# Designing a minibinder around a loop tryptophan

A tryptophan in a loop near the end of the target chain is the most distinctive residue of this site. The target is an aldehyde-activating protein from Gammaproteobacteria, and its partner is a 70-residue minibinder. All structures and outcomes here are computed predictions, with no experiment behind them.

Target sequence: MVKASCHCGNIEIEIEIAEQPQALVSCNCSICNKIGALWGHMSPKVVSVTEKEQASKSYSWGDKDLAFHHCTLCGCTTHYMPTDASSDRMAVNYRMVDRNVVDAMHIKNFDGADTWKFISE

Starting binder: GRRPISVSMKRKIKAVAKELLGKAREFSAEEIIAAARALGYSEADARIIAEVLKDMTAEEYRIMLLSNPN

The predicted pose of the binder on its target:
Amino acid sequence: MVKASCHCGNIEIEIEIAEQPQALVSCNCSICNKIGALWGHMSPKVVSVTEKEQASKSYSWGDKDLAFHHCTLCGCTTHYMPTDASSDRMAVNYRMVDRNVVDAMHIKNFDGADTWKFISE
Amino acid sequence: GRRPISVSMKRKIKAVAKELLGKAREFSAEEIIAAARALGYSEADARIIAEVLKDMTAEEYRIMLLSNPN
Repeated sequence: MVKASCHCGNIEIEIEIAEQPQALVSCNCSICNKIGALWGHMSPKVVSVTEKEQASKSYSWGDKDLAFHHCTLCGCTTHYMPTDASSDRMAVNYRMVDRNVVDAMHIKNFDGADTWKFISE
Repeated sequence: GRRPISVSMKRKIKAVAKELLGKAREFSAEEIIAAARALGYSEADARIIAEVLKDMTAEEYRIMLLSNPN
């Protein structure tokens, strides 16, 4: 299992190691740029979220296609979920994963703000 | 080169990507244009949509489909 947590440990996330993404996505859209996240995308079926002391809270805006969850104790944004249950993808913020794991992963840039293209280099 | 795309164009791109997803591993520009035209978009819009989608894999479609247009 790959593990992620917010800073205080209230939100713990476990990911099946065989289902880790081949790359993390750095998106420059307005919300992602303010969060500073590195998104790992995978099926919700391979992700387990445990809220030990209190529930995460979500934020949605615009078209409300996504719910961005943060720890209510320490404020870390840990993951986002689609609001439409038909989607087969969610994202975990790999800033919550051990830095040594993240340092070994490839990062792709996505221009979510403007062109909606994955940017080479 | 590519220019910033509007919120409304981003919604059209999502609609075409949803229509194509699961039908093949990758799509040519011509296949994407045909799908966009079948959904009722203009030839001009279909060409813009194809320019965005033609270099993406099915997994990249799934990732892009999570994006909020604004």

Each round edits the best design so far and is compared with it. Residues belong to the binder unless marked as the target's.

## The tryptophan and the helix 4 face

Round 1. What does I13V, in helix 1, do?

Result: The modelled interface improves, and V13 is carried forward. Both isoleucine and the smaller valine only graze target W116, while R2 loses its contact with target K117. These contacts do not explain the gain.

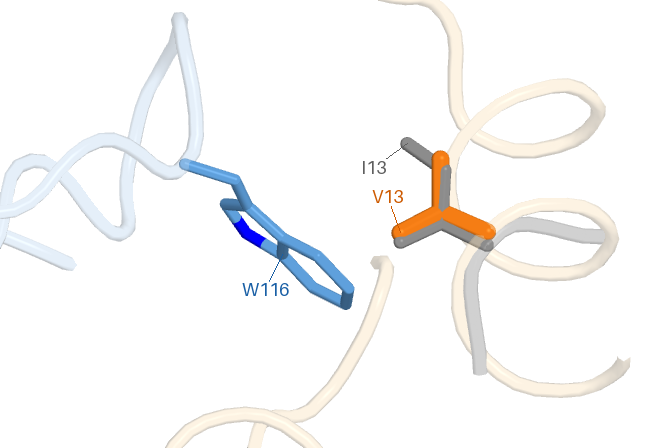
I13V beside target W116, with the old side chain in gray, the new one in orange and target residues in blue. These views use one predicted model apiece and draw its polar contacts as dashes; some don't hold up in repeat predictions, and the text doesn't count them.

Round 2. How does E60V fare in helix 4?

Result: It is predicted to bind far worse. E60 forms a salt bridge with target K108 and rests against target F118, whereas the edited binder cannot be placed reliably. Valine probably lacks the charge and reach this spot needs.

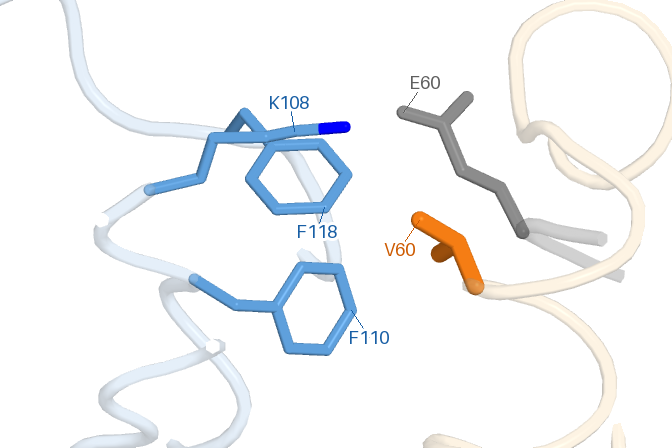
E60V with target K108, F110 and F118.

Round 3. What about R62Y in helix 4, with P69Y in the tail?

Result: The pair underperforms badly in silico. R62 pairs with target D88 and lies against the like-charged target R89, while P69 touches target D63. The tyrosine design yields no trustworthy pose, and neither edit can be blamed alone.

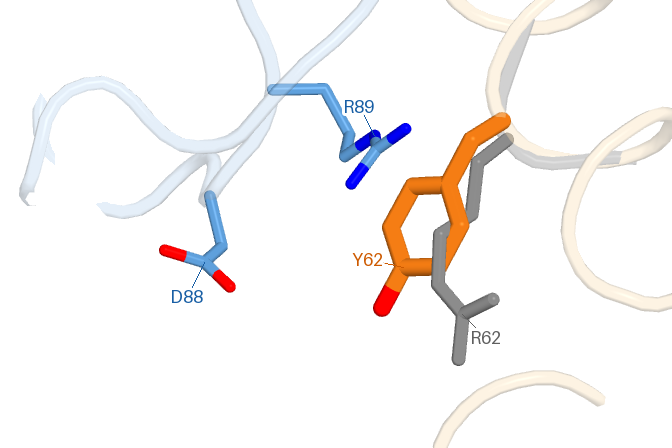
R62Y with target D88 and R89.

Round 4. What if E59D and E60D shorten two acids in helix 4?

Result: The design is inferior by the score. Position 59 still pairs with target R89, position 60 keeps target K108 and F118, and P69 gains contact with target W116. Shorter side chains may make these bridges with poorer geometry, but the contacts show no clear cause.

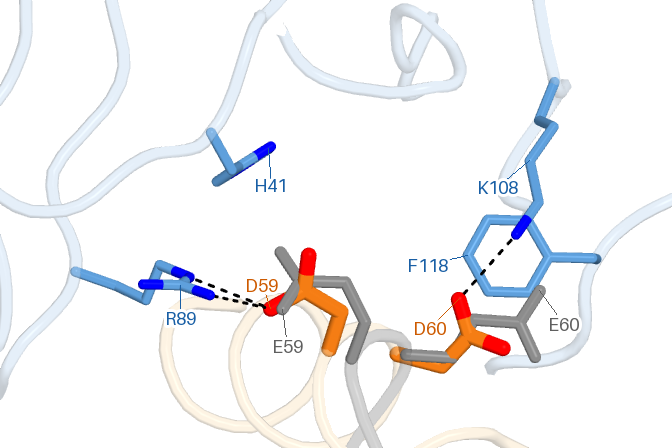
E59D and E60D with target H41, R89, K108 and F118.

Round 5. How does L66Y, late in helix 4, compare?

Result: The modelled interface deteriorates. The binder's leucine sits against target L66 and Y80. Tyrosine keeps target L66 but trades target Y80 for target S87, which it hydrogen-bonds, and target R89. Despite added contacts elsewhere, the smaller nonpolar side chain seems to suit this patch better.

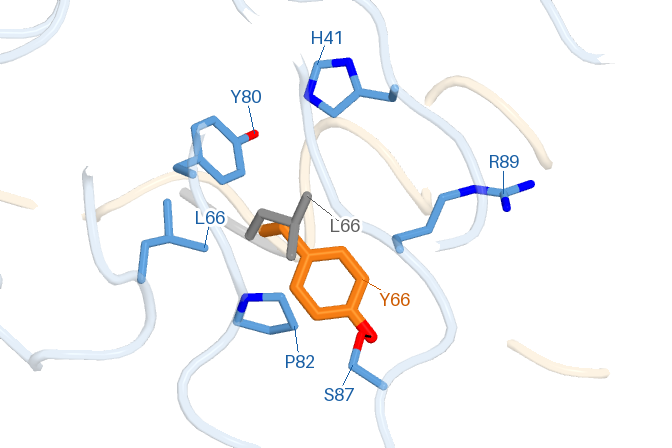
L66Y with target L66, Y80, S87 and R89.

## The binder's opening loop and helix 1

Round 6. What does the charge reversal R3D do in the opening loop?

Result: Predicted binding is about unchanged, and R3 stays. Either side chain merely brushes target T115, which may be why charge matters little here.

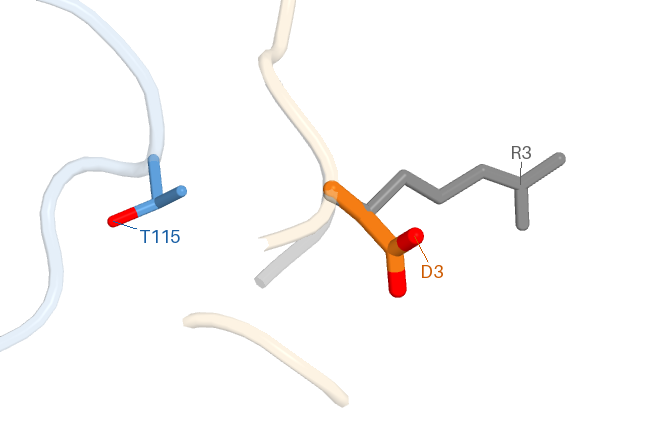
R3D beside target T115.

Round 7. What happens with K14F in helix 1?

Result: The design is far inferior by the score. K14 lies along target W116 and forms a salt bridge with target D65; with phenylalanine, no dependable pose emerges. A ring apparently cannot replace a flexible chain with a charged tip.

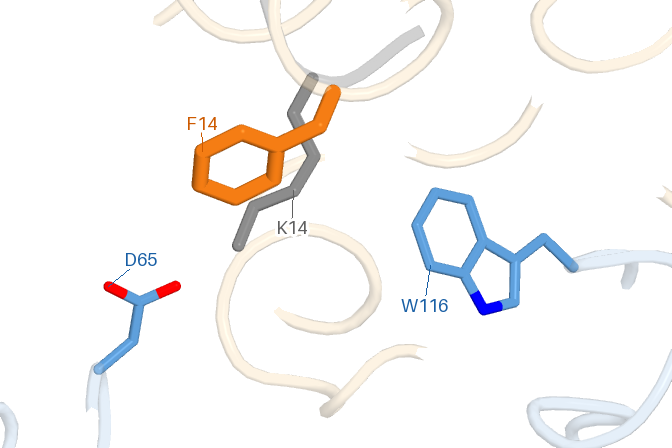
K14F with target D65 and W116.

Round 8. How does P4H affect the opening loop?

Result: It is predicted to diminish binding. Proline presses against target D114, whereas histidine only skims target A113 and D114. Looser packing is a plausible cause.

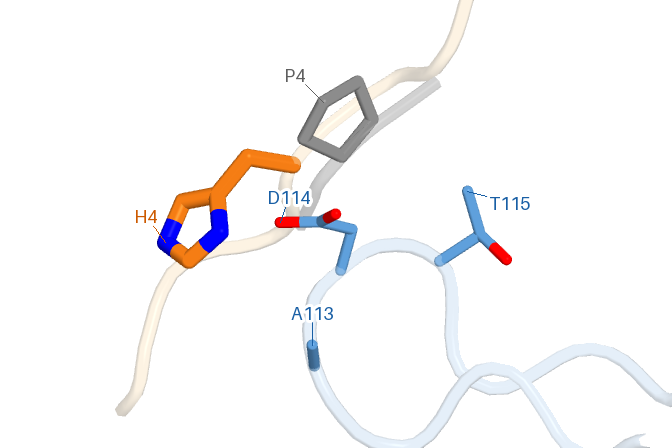
P4H with target A113, D114 and T115.

Round 9. What follows from K10L in helix 1?

Result: The modelled interface deteriorates sharply. Leucine still touches target W116 but cannot make lysine's hydrogen bond to the backbone of target A113. Some contacts appear elsewhere, while P4, E51 and M56 lose theirs with target D114, K117 and F118, respectively. The lysine's amino group probably helps align the binder on this loop.

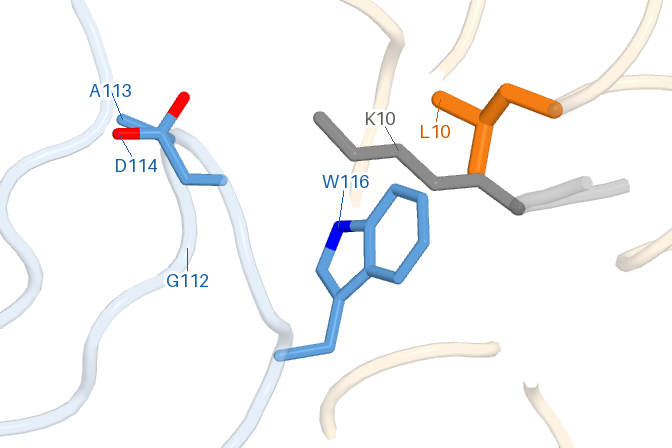
K10L with target G112, A113, D114 and W116.

## Along the target's loop and neighbouring strands

Round 10. What do E60Y and I63N do together in helix 4?

Result: They underperform severely in silico, leaving no reliable pose. E60Y removes the acid that pairs with target K108, and I63N puts a polar amide where isoleucine meets target H41 and F118. Either or both could be responsible.

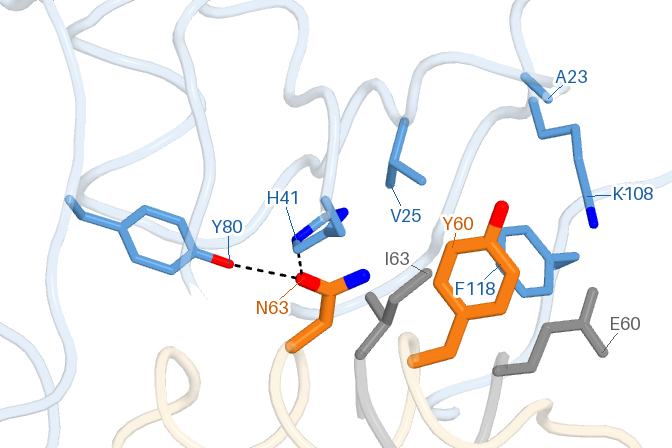
E60Y and I63N with target V25, H41, K108 and F118.

Round 11. How does K10R fare in helix 1?

Result: It is roughly level by the score, so K10 stays. Arginine keeps the contact with target W116 and hydrogen-bonds to the backbone of target A113 and D114. Set beside K10L, this suggests that the position needs a positively charged hydrogen-bond donor.

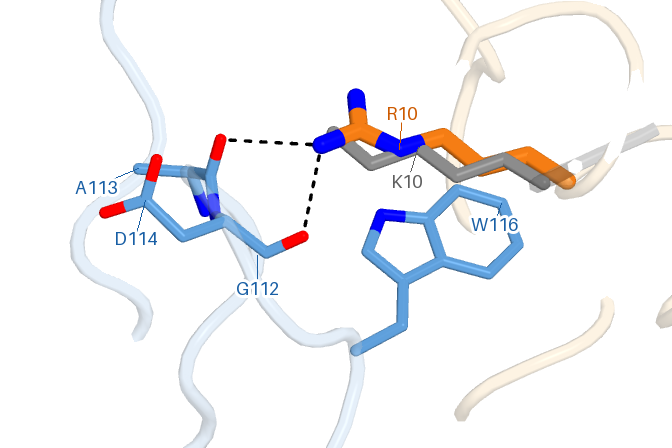
K10R with target G112, A113, D114 and W116.

Round 12. What about E51F in helix 3, with E59F in helix 4?

Result: The design is predicted to bind worse. Position 51 keeps its hydrogen bond to target K117, which uses the binder's backbone. F59 loses the salt bridge to target R89 and finds no stable partner. That loss is a likely cause, though the edits are not separated.

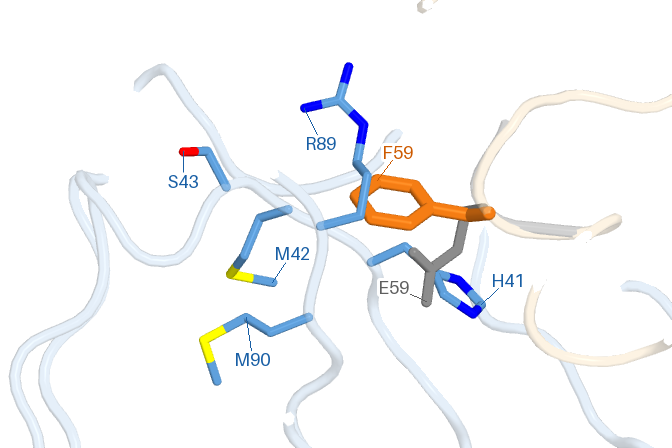
E59F, with the old binder laid onto the new pose, near target H41, S43 and R89.

Round 13. What comes of R3G in the opening loop, with K10E in helix 1?

Result: The modelled interface deteriorates greatly. Position 3 stays marginal, grazing target D114 instead of target T115. E10 still touches target W116 but loses the bond to target A113. The binder shifts, breaking the links from I5, K14 and E51 to target D114, D65 and K117. An acid facing backbone carbonyls is the likelier problem, although glycine's flexibility may contribute.

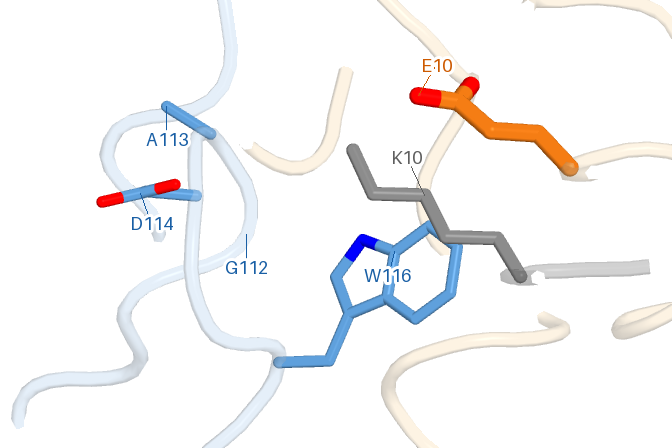
K10E with target G112, A113, D114 and W116.

Round 14. How do I5L in the opening loop and E59D in helix 4 compare?

Result: They are predicted to diminish binding greatly, and the binder's placement becomes uncertain. Beforehand, I5 shares a backbone hydrogen bond with target D114 and nestles against target T115 and W116, while E59 pairs with target R89. A pose survives E59D in round 4, which casts suspicion on leucine's different branching without isolating it.

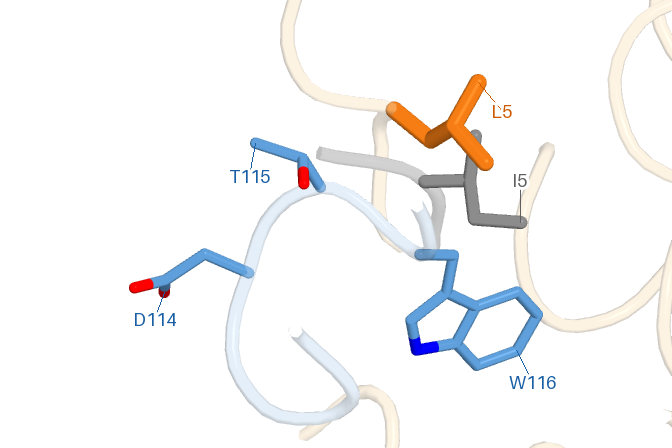
I5L with target D114, T115 and W116.

Round 15. What does I63L do in helix 4?

Result: It outperforms the best design so far in silico and is carried forward. Leucine keeps isoleucine's contacts with target H41 and F118 and also reaches target V25 and F110. Branching farther from the backbone seems to fill this largely nonpolar patch better. Elsewhere, K10 and V13 gain contacts with the target's loop, while R11, E51 and M56 lose theirs with target D63, K117 and F118.

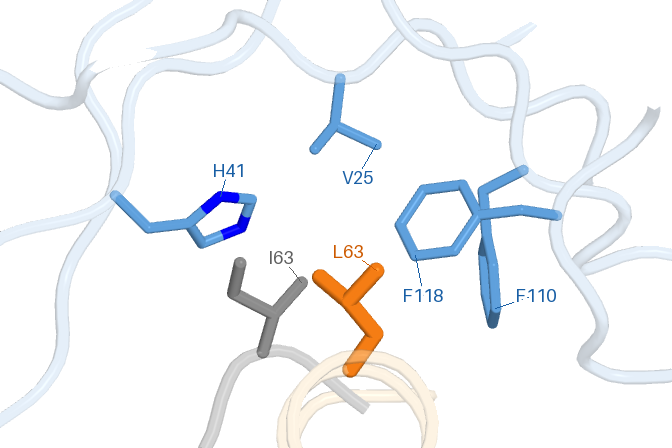
I63L with target V25, H41, F110 and F118.

Round 16. What about P4V in the opening loop, with K18R in helix 1?

Result: The pair is superior by the score, and both edits are kept. V4 settles against target D114, which proline by now only brushes. R18 gives up lysine's salt bridge to target D65 and has no lasting contact, while R11 regains its bridge to target D63. Closer loop packing may help, but neither edit can take the credit alone.

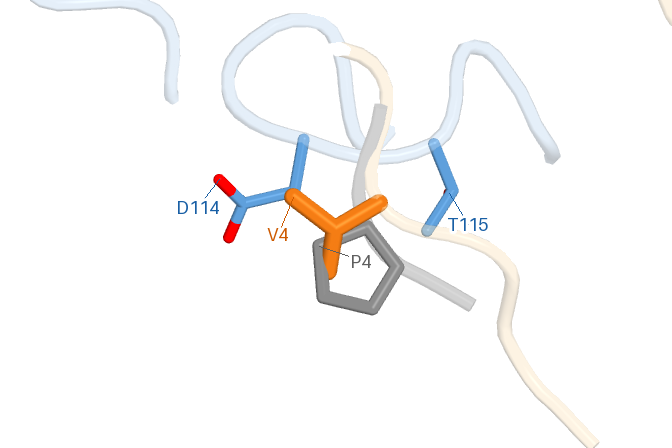
P4V with target D114 and T115.

## The whole interface

The overall best design carries P4V, I13V, K18R and I63L. It is predicted to bind far better than the start, and its interface is modelled with confidence.

Final binder: GRRVISVSMKRKVKAVARELLGKAREFSAEEIIAAARALGYSEADARIIAEVLKDMTAEEYRLMLLSNPN

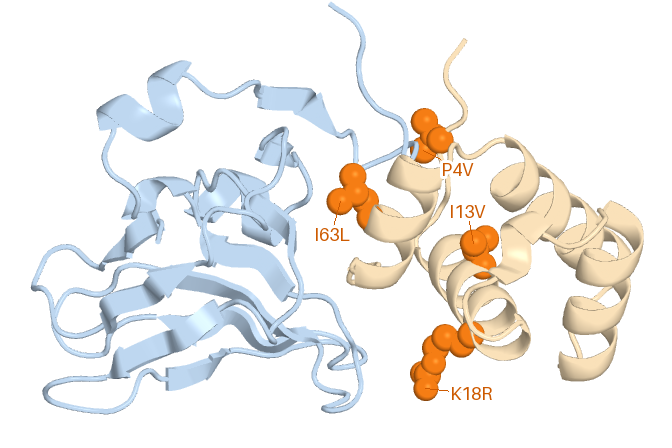
The final complex, with the target in pale blue, the binder in pale orange and side chains that differ from the start as orange spheres.

The predictions favor surrounding target W116 with nonpolar side chains, here I5, V13, M56 and M64, while I5 bonds to the loop's backbone and a compact V4 packs beside it. Position 10 calls for a long, positive donor, lysine or arginine, facing the backbone around target A113. K14 and R11 supply positive charges for target D65 and D63.

On helix 4, they favor leucine at 63, against target V25, H41, F110 and F118, and leucine over tyrosine at 66. Glutamates suit 59 and 60, whose salt bridges in the final model go to target K108 and K117, respectively.

The single edits to avoid are those that put nonpolar residues at 10, 14 or 60, histidine at 4 or tyrosine at 66. Leucine at 5, an acid at 10, shorter acids at 59 and 60, asparagine at 63 and aromatics at 51, 59, 60, 62 or 69 also fare poorly, though that evidence comes only from paired edits.